A surface that mixes greasy side chains with arginines poses an awkward problem: the first favor burial, while the second need water or a polar partner. Our site, on the UPF0102 protein CMC5_084890 from Myxococcota, spreads both kinds across strands and a neighboring helix. All structures and binding effects here are computed, not measured, and may be mistaken.

The target sequence: MTTPYQQLGVRAECIVAEHLTANGLRILGRNIRVGRIEIDIVAQDEHVIAIIEVRTRGPGSYVRPLDSIDSRKRARLRRAGTILWERSFSRISEVTRMRFDVAAVHFQPDAATIEYIKAAF

The starting binder, a nanobody: EVQLVESGGGLVQPGGSLRLSCAASGFTISTYAMGWFRQAPGQEREFVALITSDGSGTDYSDSARGRFTISRDNAKNTVYLQMNSLKPEDTGVYFCAASKGGWWVFPDEYDYWGQGTQVTVSS

Predicted starting complex, target first:
Amino acid sequence: MTTPYQQLGVRAECIVAEHLTANGLRILGRNIRVGRIEIDIVAQDEHVIAIIEVRTRGPGSYVRPLDSIDSRKRARLRRAGTILWERSFSRISEVTRMRFDVAAVHFQPDAATIEYIKAAF
Amino acid sequence: EVQLVESGGGLVQPGGSLRLSCAASGFTISTYAMGWFRQAPGQEREFVALITSDGSGTDYSDSARGRFTISRDNAKNTVYLQMNSLKPEDTGVYFCAASKGGWWVFPDEYDYWGQGTQVTVSS
Repeated sequence: MTTPYQQLGVRAECIVAEHLTANGLRILGRNIRVGRIEIDIVAQDEHVIAIIEVRTRGPGSYVRPLDSIDSRKRARLRRAGTILWERSFSRISEVTRMRFDVAAVHFQPDAATIEYIKAAF
Repeated sequence: EVQLVESGGGLVQPGGSLRLSCAASGFTISTYAMGWFRQAPGQEREFVALITSDGSGTDYSDSARGRFTISRDNAKNTVYLQMNSLKPEDTGVYFCAASKGGWWVFPDEYDYWGQGTQVTVSS
């Protein structure tokens, strides 16, 4: 069952995906399951694989993007990224490292804006 | 038994169009990302198009972009590939694939595969 907040999450991922493409990144996967962890977006930025966590904020909710992701979630994302690297990316000579980005989408009545933090953790 | 069955392939002249269908049985595609891949003789299977489980996102290979359109009809449990402006280099076996864990451009990451449908574009 889709709640209003889950609908904002879906809209946020689409907005971030468009932002990434407009900025020259190639999206390689979305909603990727690694064990029990779901990675929102995996994209290639030239020689770097970006693991992107998408966060949403509705009207009246103010949380810095990094503060919206606790240390346990960050550690699990790093583990998932390592697994993906070994499984899928270590064989691709054109990529040399990975990074972990956060994209915070702020929903307002007439607009949505993105605060994008490259290499956030 | 999980099955993906492709249909709609055939012989067509350059510049022509084909619409491929992929009917799923034994599972519901509504929670799966779906993709089309193709394999020419002597080549590895290559990505053509993908669509997210809810249909909100699509992506295409460079050779398909602008000519092919992926779509899904979850009510009919079916995925489609509309292929326009076909060229001889589009010739190959076209495979439908499903991924429970999200969408990928890599064939190794897909859970279920169809047996393929032949598309031949000959001058």

Numbering is sequential along each chain, not by an antibody scheme. The binder's CDR3 loop makes most contacts. Its G101, W103 and V105 form backbone hydrogen bonds with target R33, R30 and L28, respectively, while its W104 and F106 meet nonpolar side chains. Each trial modifies the incumbent, the best design so far.

## Trial 1: Positions 101 and 102

The binder carrying G101->R and G102->I is predicted to underperform the starting design. Originally, binder G101 bonds to the backbone of target R33, and G102 grazes target R30, N31 and I32. The variant cannot be placed reliably. Side chains may crowd this close approach, but neither replacement can be blamed alone.

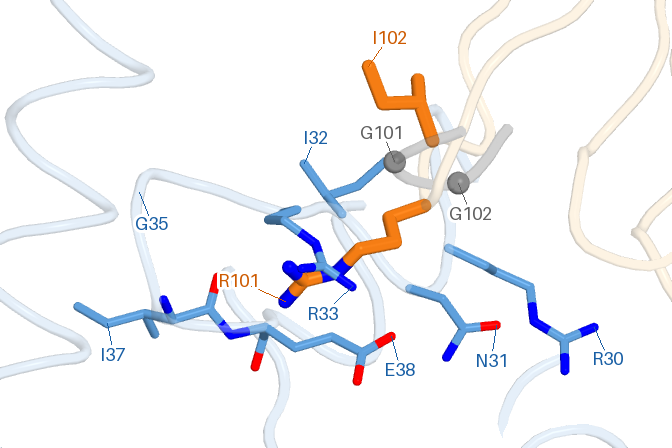
G101->R and G102->I overlaid on the earlier pose, with old side chains gray, new ones orange and target residues, including R30 to R33, blue. Each close-up shows one of several predicted models, with close polar atoms joined by dashes; the text follows the consensus of the predictions, so the two can differ.

## Trial 2: Positions 102 and 106

We make G102->F and F106->L, and the modelled outcome is a decline in binding. In the incumbent, binder F106 rests against target F89 and I92. Leucine offers less surface there, while phenylalanine adds bulk beside the target strand. Either could hurt, and the new geometry is uncertain.

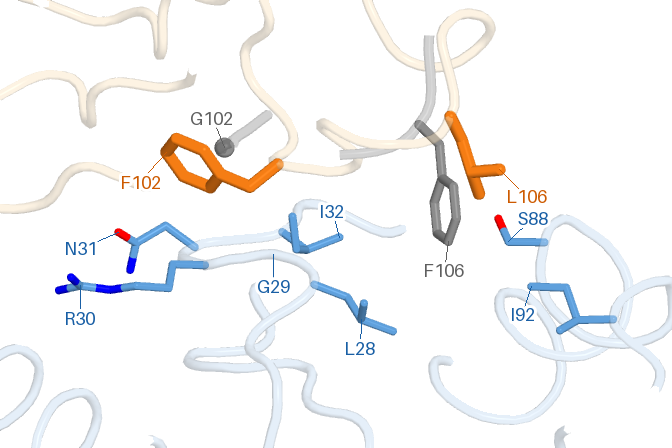
G102->F and F106->L overlaid on the earlier pose, near target N31, I32, S88 and I92.

## Trial 3: Position 102

The G102->L variant's predicted affinity decreases. Again no dependable pose emerges, but this time the replacement stands alone. Glycine's small size or backbone freedom plausibly helps the loop lie beside target R30, N31 and I32. The starting design remains the incumbent.

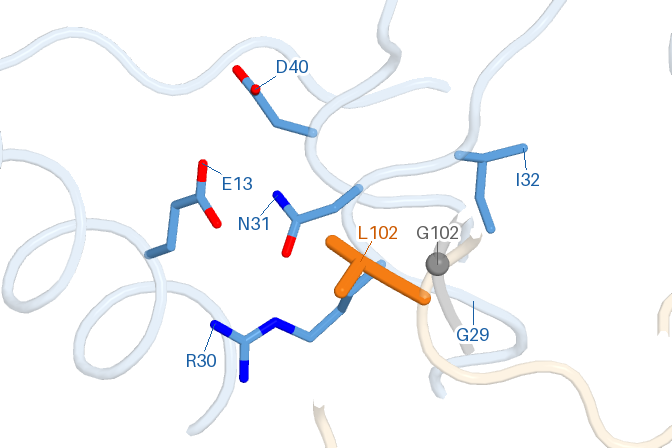
G102->L overlaid on the earlier pose, near target R30, N31 and I32.

## Trial 4: Position 109

With E109->L, engagement with the target is expected to intensify greatly. Binder E109 forms a salt bridge with target R87 and a hydrogen bond with S88; leucine gives up both and packs against target I32. Elsewhere, binder W103 gains contact with target L28, and target S88 now touches binder F106 and hydrogen-bonds to binder D108.

A salt bridge does not always repay the cost of stripping water from its charges, so leucine may simply suit this edge of the nonpolar patch better. This variant becomes the incumbent.

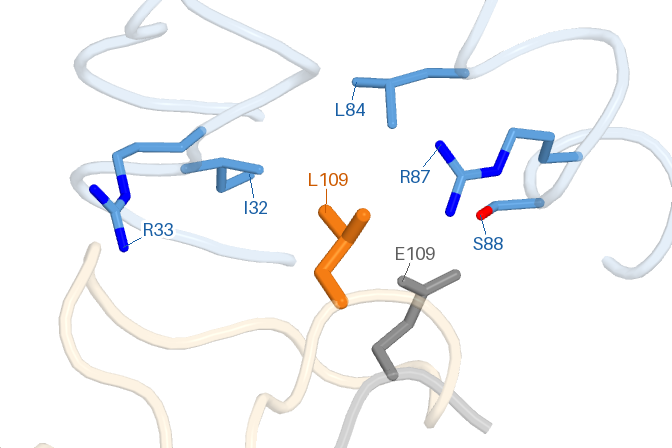
E109->L with target I32, L84, R87 and S88.

## Trial 5: Positions 102 and 106

Once G102->N and F106->H are made, the computed interaction is severely undermined. In the new incumbent, binder G102 shares a backbone hydrogen bond with target N31, and F106 lies against target S88 and I92. The variant has no trustworthy pose. Asparagine may disturb the backbone pairing, and histidine is a more polar partner for isoleucine.

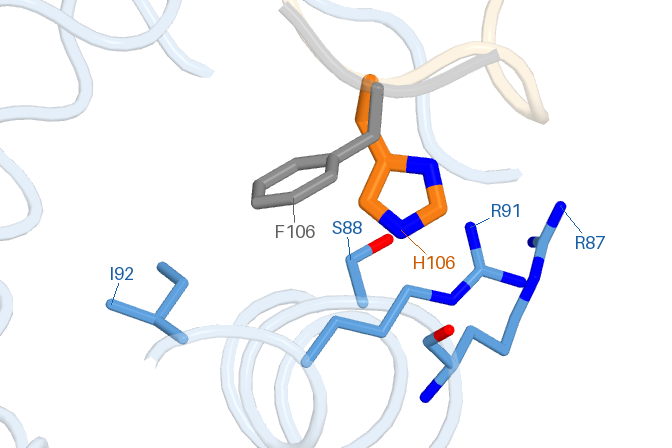
F106->H overlaid on the earlier pose, near target S88, R91 and I92.

## Trial 6: Positions 106 and 108

The binder carrying F106->L and D108->G falls far short of the incumbent in predicted binding. Both original residues touch target S88, the ring by packing and the aspartate by a hydrogen bond. Changing both may loosen the loop's hold on the helix, though the resulting arrangement is unresolved.

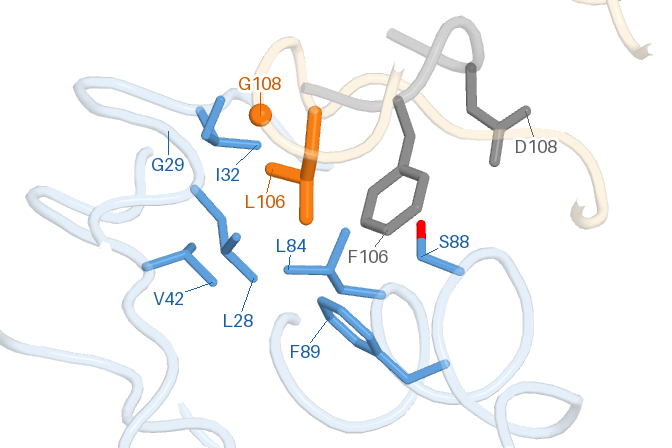
F106->L and D108->G with target L28, L84, S88 and F89.

## Trial 7: Positions 101 and 108

We introduce G101->T and D108->E, and predicted binding declines. Binder G101 only brushes target N31, and threonine brushes N31 and R33. Binder E108 keeps the hydrogen bond to target S88 and adds a salt bridge with R91. These contacts do not explain the decline, a reminder that an extra charge pair guarantees nothing.

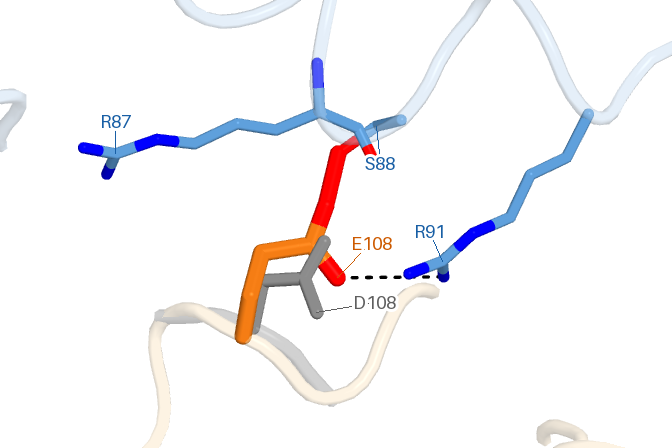
D108->E with target R87, S88 and R91.

## Trial 8: Positions 101 and 104

With G101->F and W104->Y, computed affinity drops sharply. Binder W104 spans target L28, G29, I32 and V42 on the strands and L84, S88 and F89 on the helix, whereas binder G101 hardly meets the target. The smaller, more polar tyrosine may fill that space poorly, but no reliable pose is available, and the added phenylalanine could also contribute.

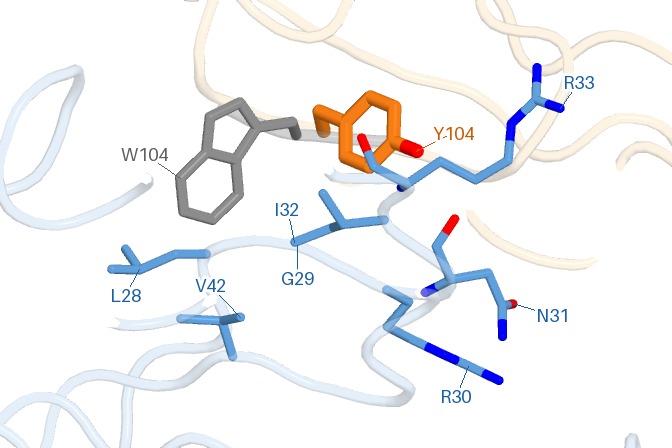
W104->Y overlaid on the earlier pose, near target L28, G29, I32 and V42.

## Trial 9: Positions 101 and 106

With G101->R and F106->L, engagement is expected to fade. Binder R101 brings a positive charge near target R87. Binder L106 touches target F89 instead of S88 and I92. Binder D108 gains packing against target S88, but W103 loses it against target L28. Charge repulsion and altered packing are both plausible causes.

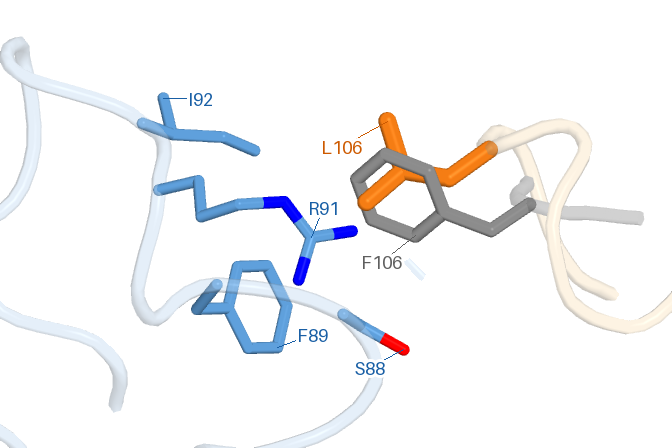
F106->L with target S88, F89, R91 and I92.

## Trial 10: Position 104

Once W104->I is made, the modelled interaction weakens. Isoleucine retains contact with target G29 and I32 but no longer reaches L28, V42, L84, S88 or F89. Binder L109 picks up target L84, apparently without making up the loss. This lone replacement suggests that hydrophobicity is not enough: the position needs the breadth of an indole ring.

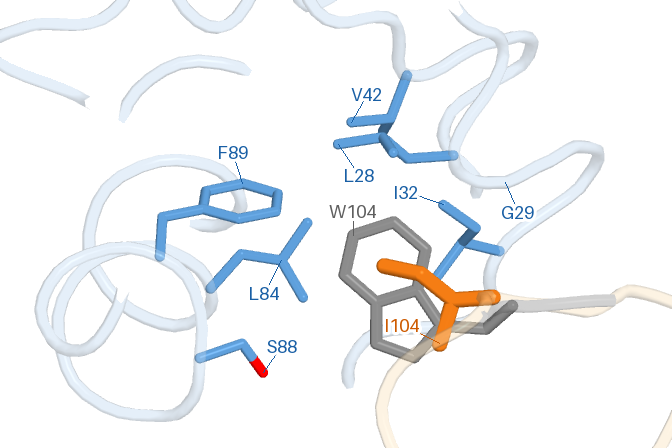
W104->I with target L28, G29, I32, V42, L84 and F89.

## Trial 11: Positions 104 and 109

The binder carrying W104->Y and L109->E is predicted to underperform the incumbent by a wide margin. Both original side chains contact target I32. Shrinking the ring while restoring a charge nearby probably spoils this nonpolar cluster, although the variant's placement is too uncertain to tell.

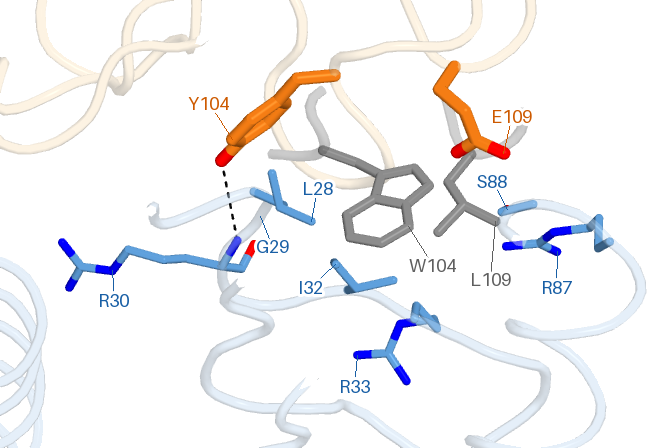
W104->Y and L109->E with target L28, I32, R87 and S88.

## Trial 12: Positions 28 and 57

We make T28->S in the binder's CDR1 and G57->Y in its CDR2, and the computed outcome is improved binding. Neither position holds a steady target contact before or after, so the contacts offer no explanation. Both replacements pass into the new incumbent, alongside L109.

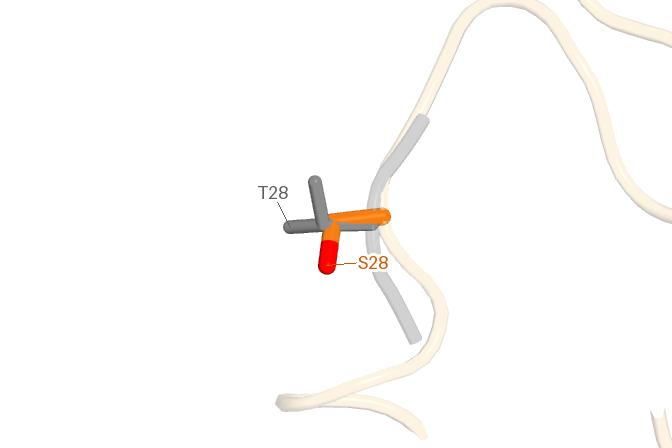
T28->S, with no target residue near enough to draw.

## Trial 13: Positions 100 and 108

With K100->E and D108->G, predicted affinity decreases. Binder K100 has no lasting target partner, whereas E100 forms a salt bridge with target R33. Glycine, however, forfeits the hydrogen bond to target S88. Binder F106 gains target F89, while L109 loses target I32. The losses seem to outweigh the gains.

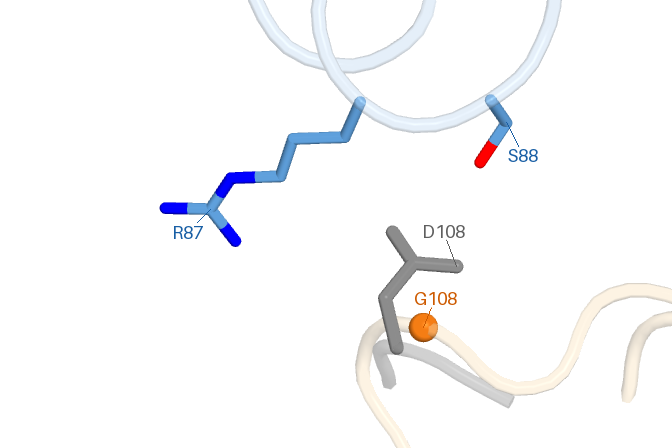
D108->G with target R87 and S88.

## Trial 14: Positions 100 and 108

With K100->R and D108->K, engagement is expected to fade steeply. Binder R100 only skims target R33, and K108 trades the hydrogen bond for glancing contact with target R87 and S88. Binder F106 again gains target F89, but L109 leaves target I32, and framework E44 loses its salt bridge with target R91. Added positive charge probably suits this arginine-rich surface poorly.

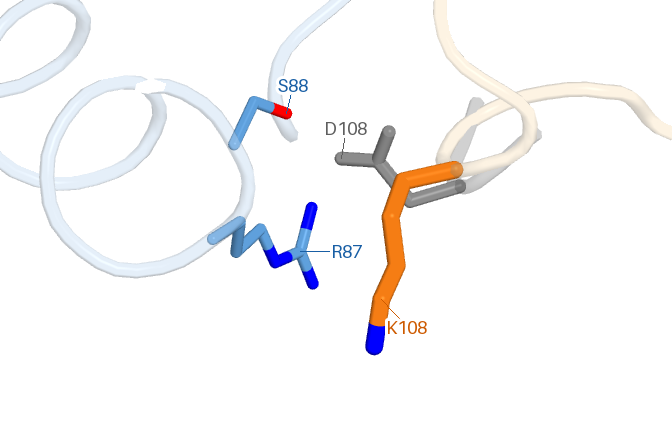
D108->K with target R87 and S88.

## Trial 15: Positions 99 and 100

Once S99->L and K100->F are made, the predicted interaction is greatly strengthened. Unlike the lysine, binder F100 packs against target R33, and binder F106 gains target F89. An aromatic ring can lie along an arginine without charge repulsion, which may explain the gain. Position 99 makes no steady target contact either way but might shape the loop, so the credit belongs to the pair. Both are carried forward.

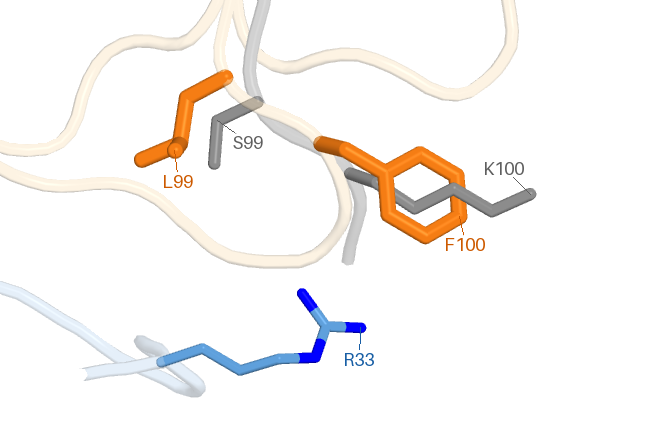
K100->F and S99->L with target R33.

## Trial 16: Positions 102 and 104

The binder carrying G102->T and W104->L trails far behind the incumbent in modelled binding. Where glycine pairs with the backbone of target N31, threonine packs against N31 and hydrogen-bonds to the R30 and N31 backbone. Binder W103, however, loses its backbone bond to target R30. Leucine keeps only target I32 among the tryptophan's partners, although binder F106 picks up target L28. Lost packing and disturbed backbone pairing may both contribute.

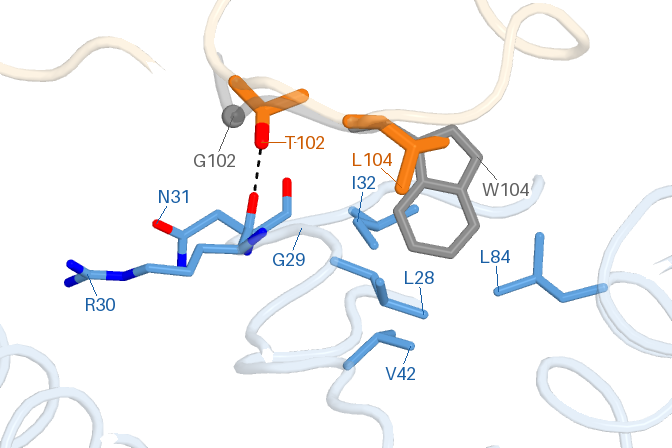
W104->L and G102->T with target L28, R30, N31, I32 and L84.

## What the target asks of a binder

The best design overall comes from trial 15. It carries T28->S, G57->Y, S99->L, K100->F and E109->L, and is predicted to bind far better than the start, with a confidently modelled interface.

Its sequence: EVQLVESGGGLVQPGGSLRLSCAASGFSISTYAMGWFRQAPGQEREFVALITSDGSYTDYSDSARGRFTISRDNAKNTVYLQMNSLKPEDTGVYFCAALFGGWWVFPDLYDYWGQGTQVTVSS

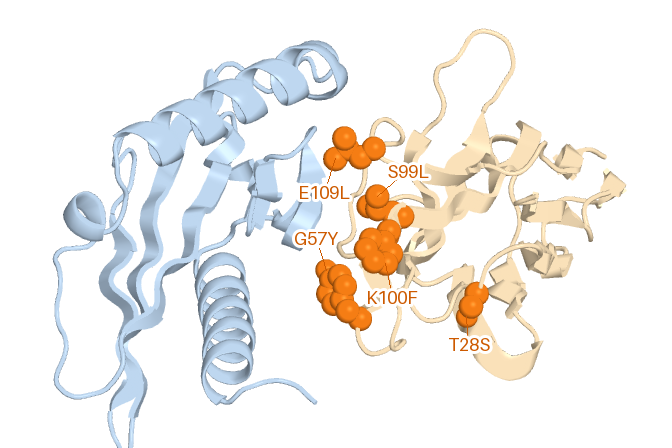
The final complex, with the target pale blue, the binder pale orange and side chains that differ from the start as orange spheres.

The predictions favor a CDR3 that pairs its backbone with the target strand, through binder G102, W103 and V105 against target N31, R30 and L28. They favor glycine at 102 and a broad tryptophan at 104 to bridge strands and helix. At 109 they strongly prefer leucine, against target I32 and L84, to glutamate.

Evidence from paired replacements also supports glycine at 101, an aromatic F100 on target R33 (together with binder L99), F106 against target F89 and I92, and D108 bonded to target S88. At the rim, binder E44 and D59 pair with target R91 and R26, though neither is varied here.

The predictions discourage bulk at 102, smaller side chains at 104 and added positive charge near the target's arginines. On this surface, they tend to reward well-fitted nonpolar packing over an additional salt bridge.